# A minibinder against a Bacillales flavin reductase

The starting design is a helical minibinder of 78 residues that rests its second helix, the preceding loop and part of its fourth helix against the target, an NADH-dependent flavin reductase from Bacillales. All structures and changes in binding described here come from computation, and none has been checked by experiment.

Target sequence: MDSRAFRNAMGRFATGVTVITTKIGEEIHGMTANAFMSVSLEPKLITVSIDNRANMLTKLHKSNKFAVNVLADTQQDISMHFANQAKRCEEIPFEIFHSVPIIQDALVSVVCEVEQAFEVGDHTLFIGKVIAMESNQGSPLTFYKGQYGKYEPAEYVN

Starting design: SEARRKAEQMVEEFKEYGFDGEEAIEAAVERLDYFLEDYIDDFSEAEILELIRRLAQGNPKFEAAAKALYQEVKAENQ

Predicted complex (target, then binder):
Amino acid sequence: MDSRAFRNAMGRFATGVTVITTKIGEEIHGMTANAFMSVSLEPKLITVSIDNRANMLTKLHKSNKFAVNVLADTQQDISMHFANQAKRCEEIPFEIFHSVPIIQDALVSVVCEVEQAFEVGDHTLFIGKVIAMESNQGSPLTFYKGQYGKYEPAEYVN
Amino acid sequence: SEARRKAEQMVEEFKEYGFDGEEAIEAAVERLDYFLEDYIDDFSEAEILELIRRLAQGNPKFEAAAKALYQEVKAENQ
């Protein structure tokens, strides 16, 4: 099984889209990711999988704090910006929340301290201990087979 | 046809692409790969090459990578 076949198979698992954000000094850094998962309820833990080649890897090791911003379906341009797909002309609407930058109007922003980091193959799993959360109304931005989409709930019976 | 409607949708989508760096090119190539998986047999080689030209918008790195992908997918189908 080659890497292209594996990637194509994995892309059939529909996901939301997140932007991981952190701050080092006065610089705010972000990276689009869909490899996010909740891990534990007690303690409250999440994980993100980060390519070992990504600049965010060293940023997280330095900052030890980050946010996971679950994007709304109105925020595709923000996703494309932090994925280096299309740079946004407008400023990214950051706000500082518990000393960590978050993206305004994301469906959920989860502020974490790095609990552990595990190098696994060509990625590192960062375990984040949740210290604060903020939620907003809206619907999720989705990703399926390399294409952004929107969530449509199942039709109710009349 | 559905294939041609999907191709035009993808061309419109790619107008938002900046092709800025390896990650952007890899993402665009991945997007094309899913399209070819579904629809390669609905187009002639000339049509695919023209589609790639339209998607690339003059970006030579994407165009080269897309053509390489097309040749790989074509070889798998033979």
């Amino acid at each position: 099984m080659d890497s292209r076949a594996f990637r194509n198979a994995m892309g059939r698992f529909a996901t939301g889209v997140t932007v991981i954000t952190t701050k080092i000094g006065e610089e705010i850094h972000g990276m689009t990711a869909n490899a996010f998962m909740s891990v534990s309820l007690e303690p409250k833990l999440i994980t993100v999988s980060i390519d070992n080649r990504a600049n965010m890897l060293t940023k997280l090791h330095k900052s030890n704090k980050f946010a996971v911003n679950v994007l709304a379906d109105t925020q595709q341009d923000i996703s494309m910006h932090f994925a280096n797909q299309a740079k946004r002309c407008e400023e990214i609407p950051f706000e500082i929340f518990h000393s960590v930058p978050i993206i305004q109007d994301a469906l959920v922003s989860v502020v974490c301290e790095v609990e552990q980091a595990f190098e696994v193959g060509d990625h590192t799993l960062f375990i984040g201990k949740v210290i604060a959360m903020e939620s907003n109304q809206g619907s999720p931005l989705t990703f399926y087979k390399g294409q952004y989409g929107k969530y449509e709930p199942a039709e109710y019976v009349n | 046809s559905e294939a041609r409607r999907k191709a035009e949708q993808m061309v419109e989508e790619f107008k938002e692409y900046g092709f800025d760096g390896e990650e952007a090119i890899e993402a665009a190539v991945e997007r094309l790969d899913y399209f070819l998986e579904d629809y390669i047999d609905d187009f002639s080689e000339a049509e695919i090459l023209e589609l790639i030209r339209r998607l690339a918008q003059g970006n030579p790195k994407f165009e080269a990578a897309a053509k390489a992908l097309y040749q790989e997918v074509k070889a798998e189908n033979q």

Along the binder's second helix, Y34 lies against target N8, K145 and G146, while D33, E37 and D38 pair with basic target side chains. The binder's loop meets target M80 and Q85, and its fourth helix covers target R4. Each design edits the template, meaning the best design so far.

## The basic patch and the rim

The first design changes E to Q at positions 30 and 76. Binder E30 leans on target R7, while E76 forms a salt bridge with target R4 near the like-charged target D2. With both edits, binding is expected to stay level with the template. Q30 still touches R7 and Q76 hydrogen-bonds to R4, so lost attraction may offset relieved repulsion.

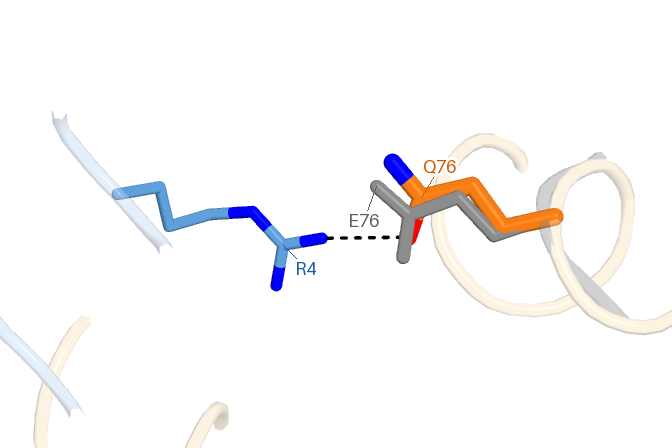
E to Q at position 76 beside target R4, with the old side chain gray, the new one orange and the target blue. Dashes in these pictures mark polar contacts in a single prediction; a bond that most other predictions lack is treated as absent in the text.

Next comes Y to R at position 17, where the binder's loop tyrosine rests on target M80. With this edit included, the binder is predicted to track the template closely. The arginine hydrogen-bonds to the backbone of target G146, apparently trading one contact for another of similar worth.

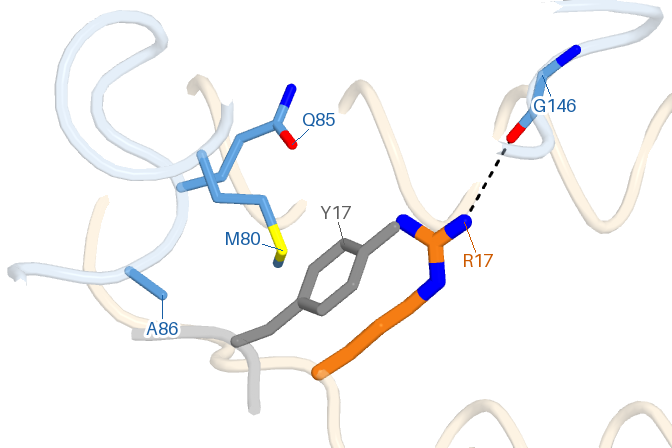
Y to R at position 17, with target M80, Q85, A86 and G146.

E to D at position 30 shortens the side chain lying on target R7. The edit leaves the modelled binder no more or less sticky. D30 gains a salt bridge to R7 as binder D33 loses its own, which may explain the tie.

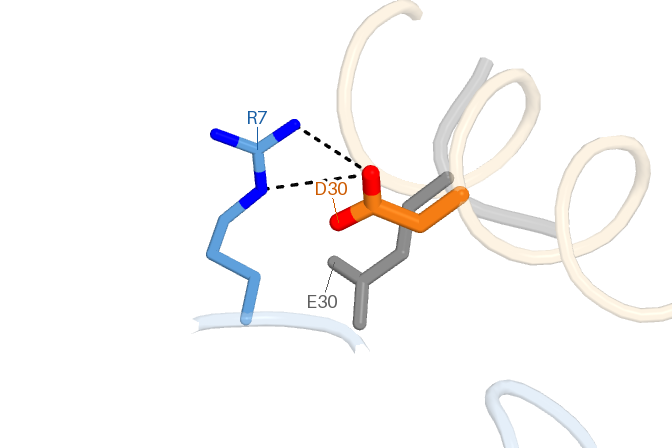
E to D at position 30, with target R7.

Another design pairs E to A at position 30, beside target R7, with Y to F at position 34. The tyrosine touches target N8, K145 and G146 and hydrogen-bonds to the backbone of R7 and N8. Binding is expected to increase, and this design becomes the template. A30 keeps its contact, while F34 settles against target N8, G11 and K145. A plain ring may fit well over glycine, which has no side chain, but neither edit is tested alone.

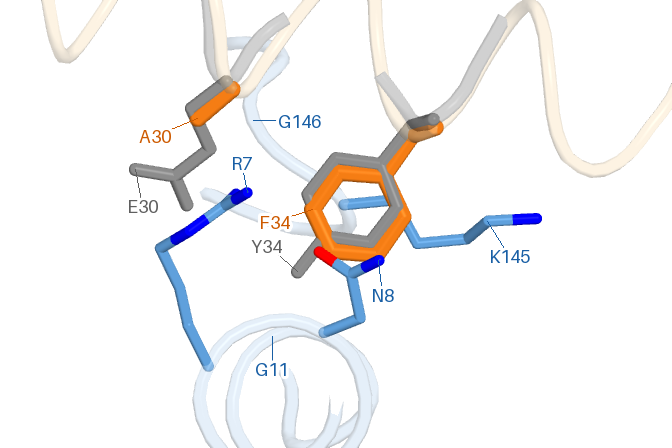
Y to F at position 34 and E to A at position 30, with target R7, N8, G11, K145 and G146.

E to M at position 72 replaces a fourth-helix acid that pairs with target R4 close to target D2. The binder is predicted to perform much like the template. Methionine still lies along R4, and removing the charge plausibly gives up attraction and repulsion together.

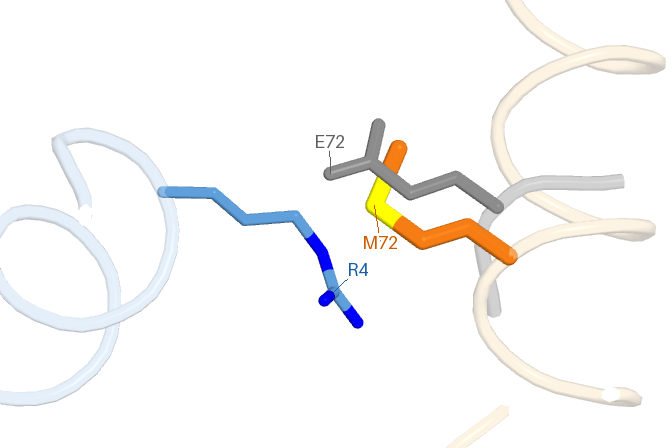
E to M at position 72, with target R4.

## The loop and the aromatic seat

D to L at position 20 accompanies L to P at position 69. Binder D20 only grazes target N84 and A86, while L69 rests on target R4. Computed affinity stays about the same. L20 contacts target N84, A86 and K87 and makes a backbone hydrogen bond with N84, but P69 lets go of R4, so gain and loss may cancel.

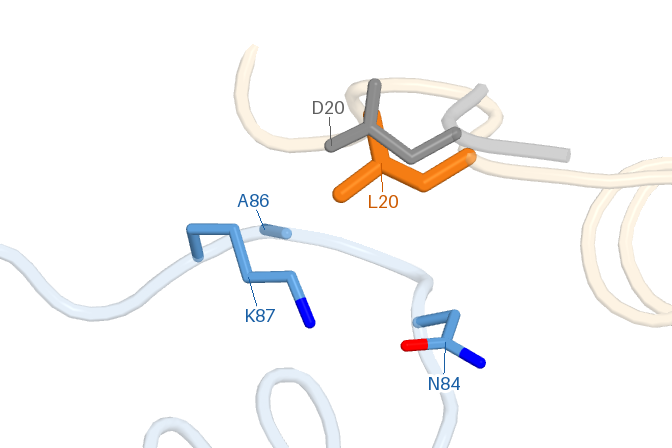
D to L at position 20, with target N84, A86 and K87.

The next design changes E to N at position 13, a first-helix residue brushing target G146 and Q147, and F to T at position 34, the ring on target N8, G11 and K145. Binding is expected to fall far below the template's. No reliable bound arrangement emerges. Threonine may be too small to replace the ring, though either edit could contribute.

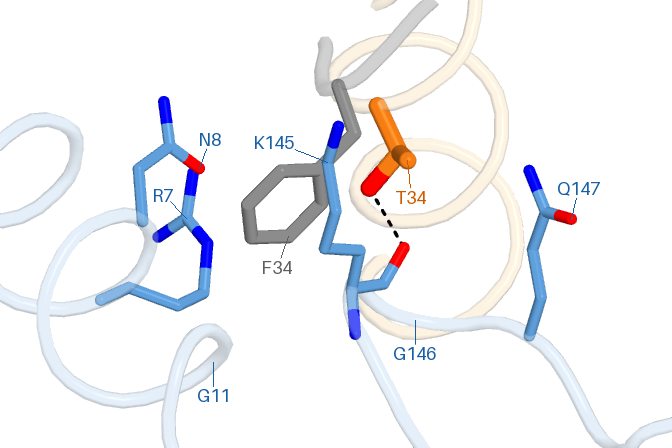
F to T at position 34, with target residues including N8, G11 and K145.

G to M at position 18 comes with F to D at position 34. The loop glycine shares a backbone hydrogen bond with target Q85, and the ring covers target G11. This binder is predicted to underperform the template badly, and its placement is uncertain. Putting a charge where the ring sat is a plausible cost, but the methionine's share is unknown.

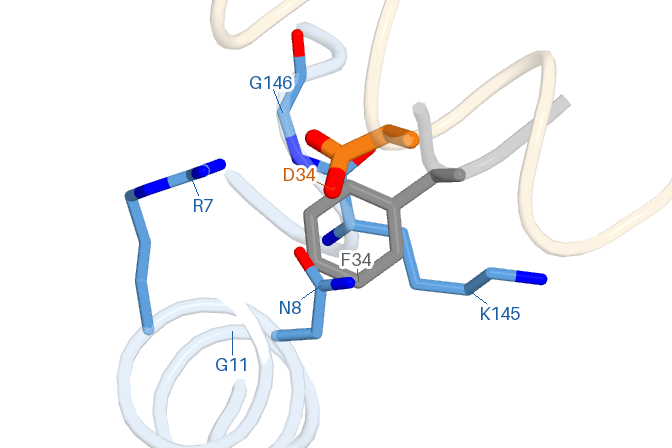
F to D at position 34, with target R7, N8, G11, K145 and G146.

G to D at position 18 alters that same partner of target Q85, this time alone. The edit renders the modelled binder far stickier and is carried forward. The backbone bond persists, binder E16 gains a hydrogen bond to target Q76, and binder Y17 and E23 close on target Q85 and N84, respectively. Aspartate may favor a better-fitting loop shape, perhaps helped by the positive charge of nearby target K87.

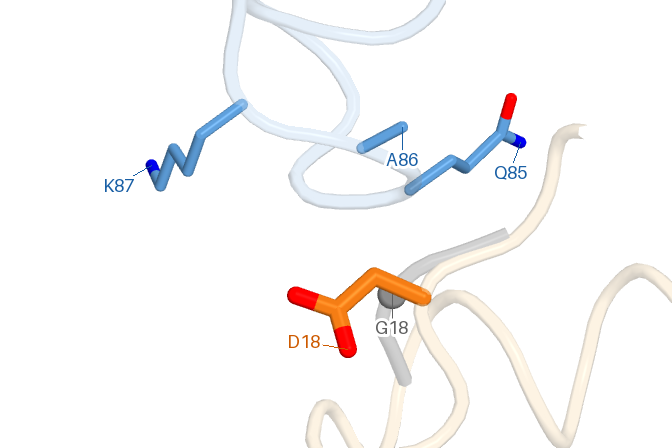
G to D at position 18, with target Q85, A86 and K87.

Y to S at position 17 and F to W at position 34 alter two rings, the first on target M80 and Q85, the second on target N8, G11 and K145. Binding is expected to decrease sharply. With no dependable model of the complex, lost loop packing and crowding by tryptophan both remain possible causes.

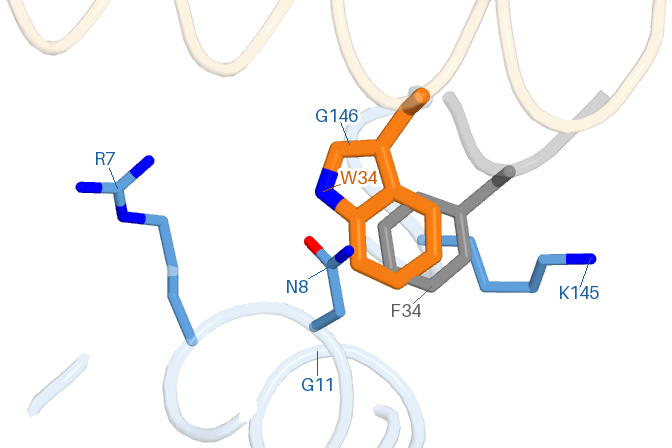
F to W at position 34, with target R7, N8, G11, K145 and G146.

## The helical faces and the loop's flanks

N to R at position 77 changes a fourth-helix residue with no lasting target contact. The binder is predicted to keep pace with the template. Arginine finds no partner either, probably being too distant, and the contacts do not explain why binder E16 loses its bond to target Q76.

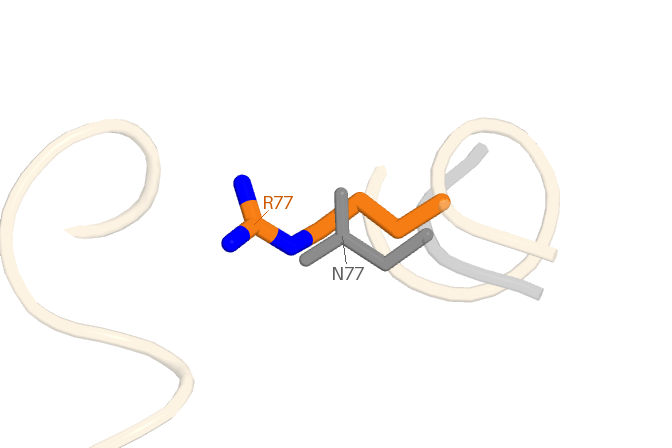
N to R at position 77, with no target residue near enough to draw.

A to L at position 24 enlarges a second-helix residue against target Q85, while L to D at position 69 replaces the leucine on target R4. Together they make the modelled binder much less sticky, with no trustworthy placement. Leucine may crowd Q85, or aspartate may unsettle the fourth helix.

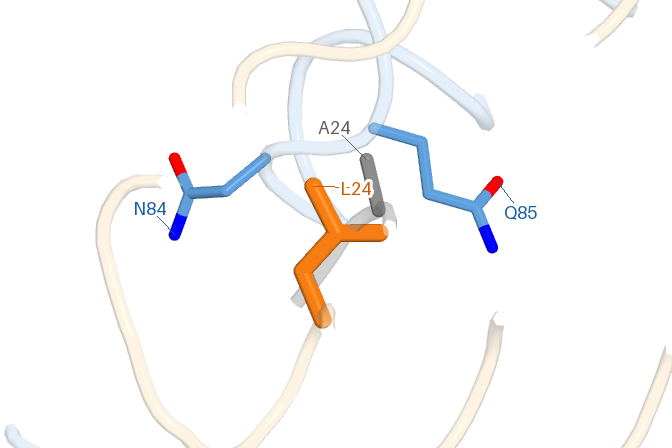
A to L at position 24, with target N84 and Q85.

E to L at position 16 is combined with G to N at position 21. Binder E16, in the first helix, hydrogen-bonds to target Q76 and touches M80, while the loop glycine has no steady partner. Binding is expected to rise, and both edits enter the template. L16 lies on M80, binder N21 and E23 hydrogen-bond to target N84, and binder D18 reaches target A86 and K87. Both the nonpolar match with methionine and the added polar bonds may help.

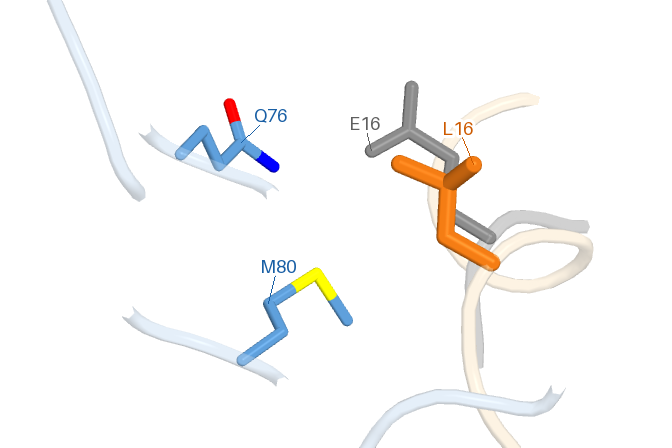
E to L at position 16, with target Q76 and M80.

D to R at position 33 joins F to W at position 34. The aspartate pairs with target R4 and hydrogen-bonds to N8, beside the ring over target G11. The binder is predicted to trail the template by a wide margin. R33 brings positive charge close to R4, and W34 extends to target R12, which loses its salt bridge with binder E37. Repulsion and excess bulk are both plausible causes.

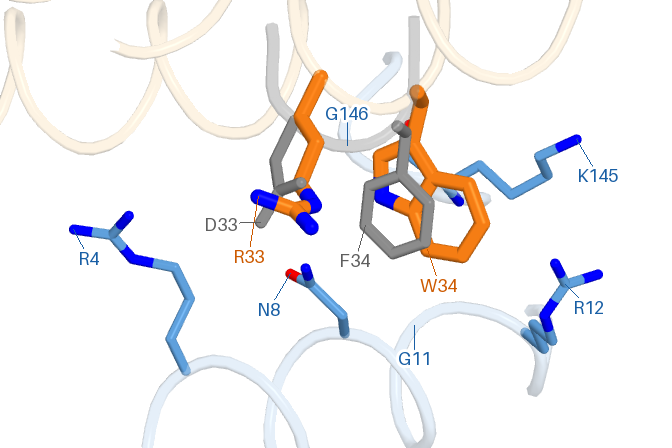
F to W at position 34 and D to R at position 33, with target residues including R4, N8, G11 and R12.

N to V at position 21 replaces the amide bonded to target N84, and V to R at position 73 replaces a fourth-helix residue just brushing target R4. Computed affinity drops steeply, and no convincing complex forms. Valine cannot make the side-chain hydrogen bond and arginine may repel R4, but their effects are not separated.

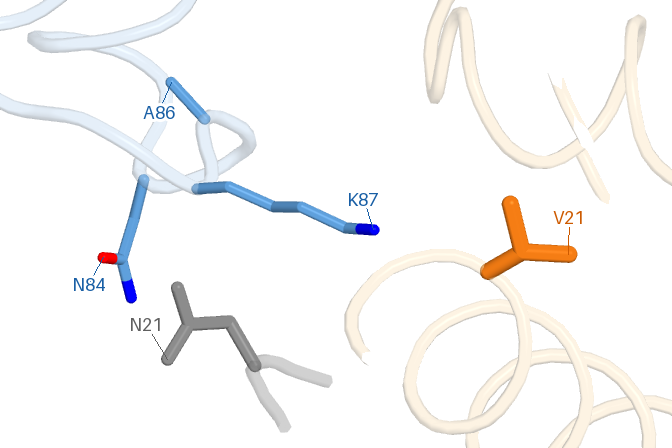
N to V at position 21, overlaid on the template's pose, with target N84, A86 and K87.

F to H at position 34 exchanges the ring on target N8, G11 and K145. Binding is expected to stay level, so the template stands. Histidine keeps those partners, suggesting that a flat ring of modest size suits this seat even when it is polar.

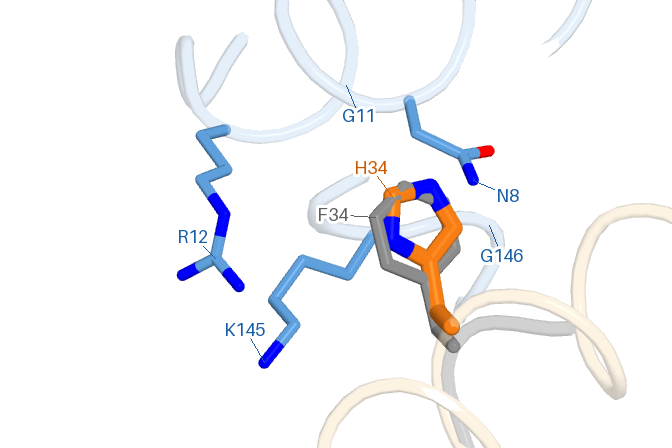
F to H at position 34, with target N8, G11, R12, K145 and G146.

## The whole interface

The best design carries E to L at position 16, G to D at 18, G to N at 21, E to A at 30 and Y to F at 34. It is predicted to bind far better than the start, through a confidently modelled interface.

Final design: SEARRKAEQMVEEFKLYDFDNEEAIEAAVARLDFFLEDYIDDFSEAEILELIRRLAQGNPKFEAAAKALYQEVKAENQ

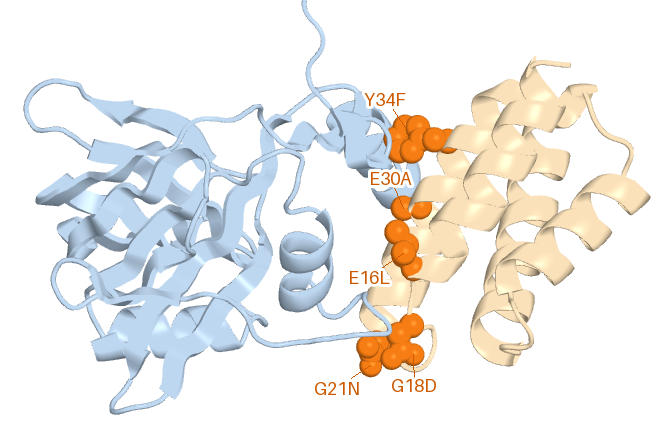
The final complex, with the target pale blue, the binder pale orange and side chains that differ from the start as orange spheres.

The predictions favor a compact ring, phenylalanine or histidine, at binder position 34 over target G11. Acids at binder positions 33, 37 and 38 flank it, facing target R4, R12 and K145. Around the binder's loop they favor aspartate at 18, the only edit to give a gain alone, and leucine at 16 together with asparagine at 21, against target M80 and N84. Binder positions 30, 72, 76 and 77 appear tolerant.

They argue against threonine, aspartate or tryptophan at binder position 34, positive charge facing target R4, bulk at binder position 24 and valine at 21. Each of these cautions is tentative, because it rests on designs with paired edits.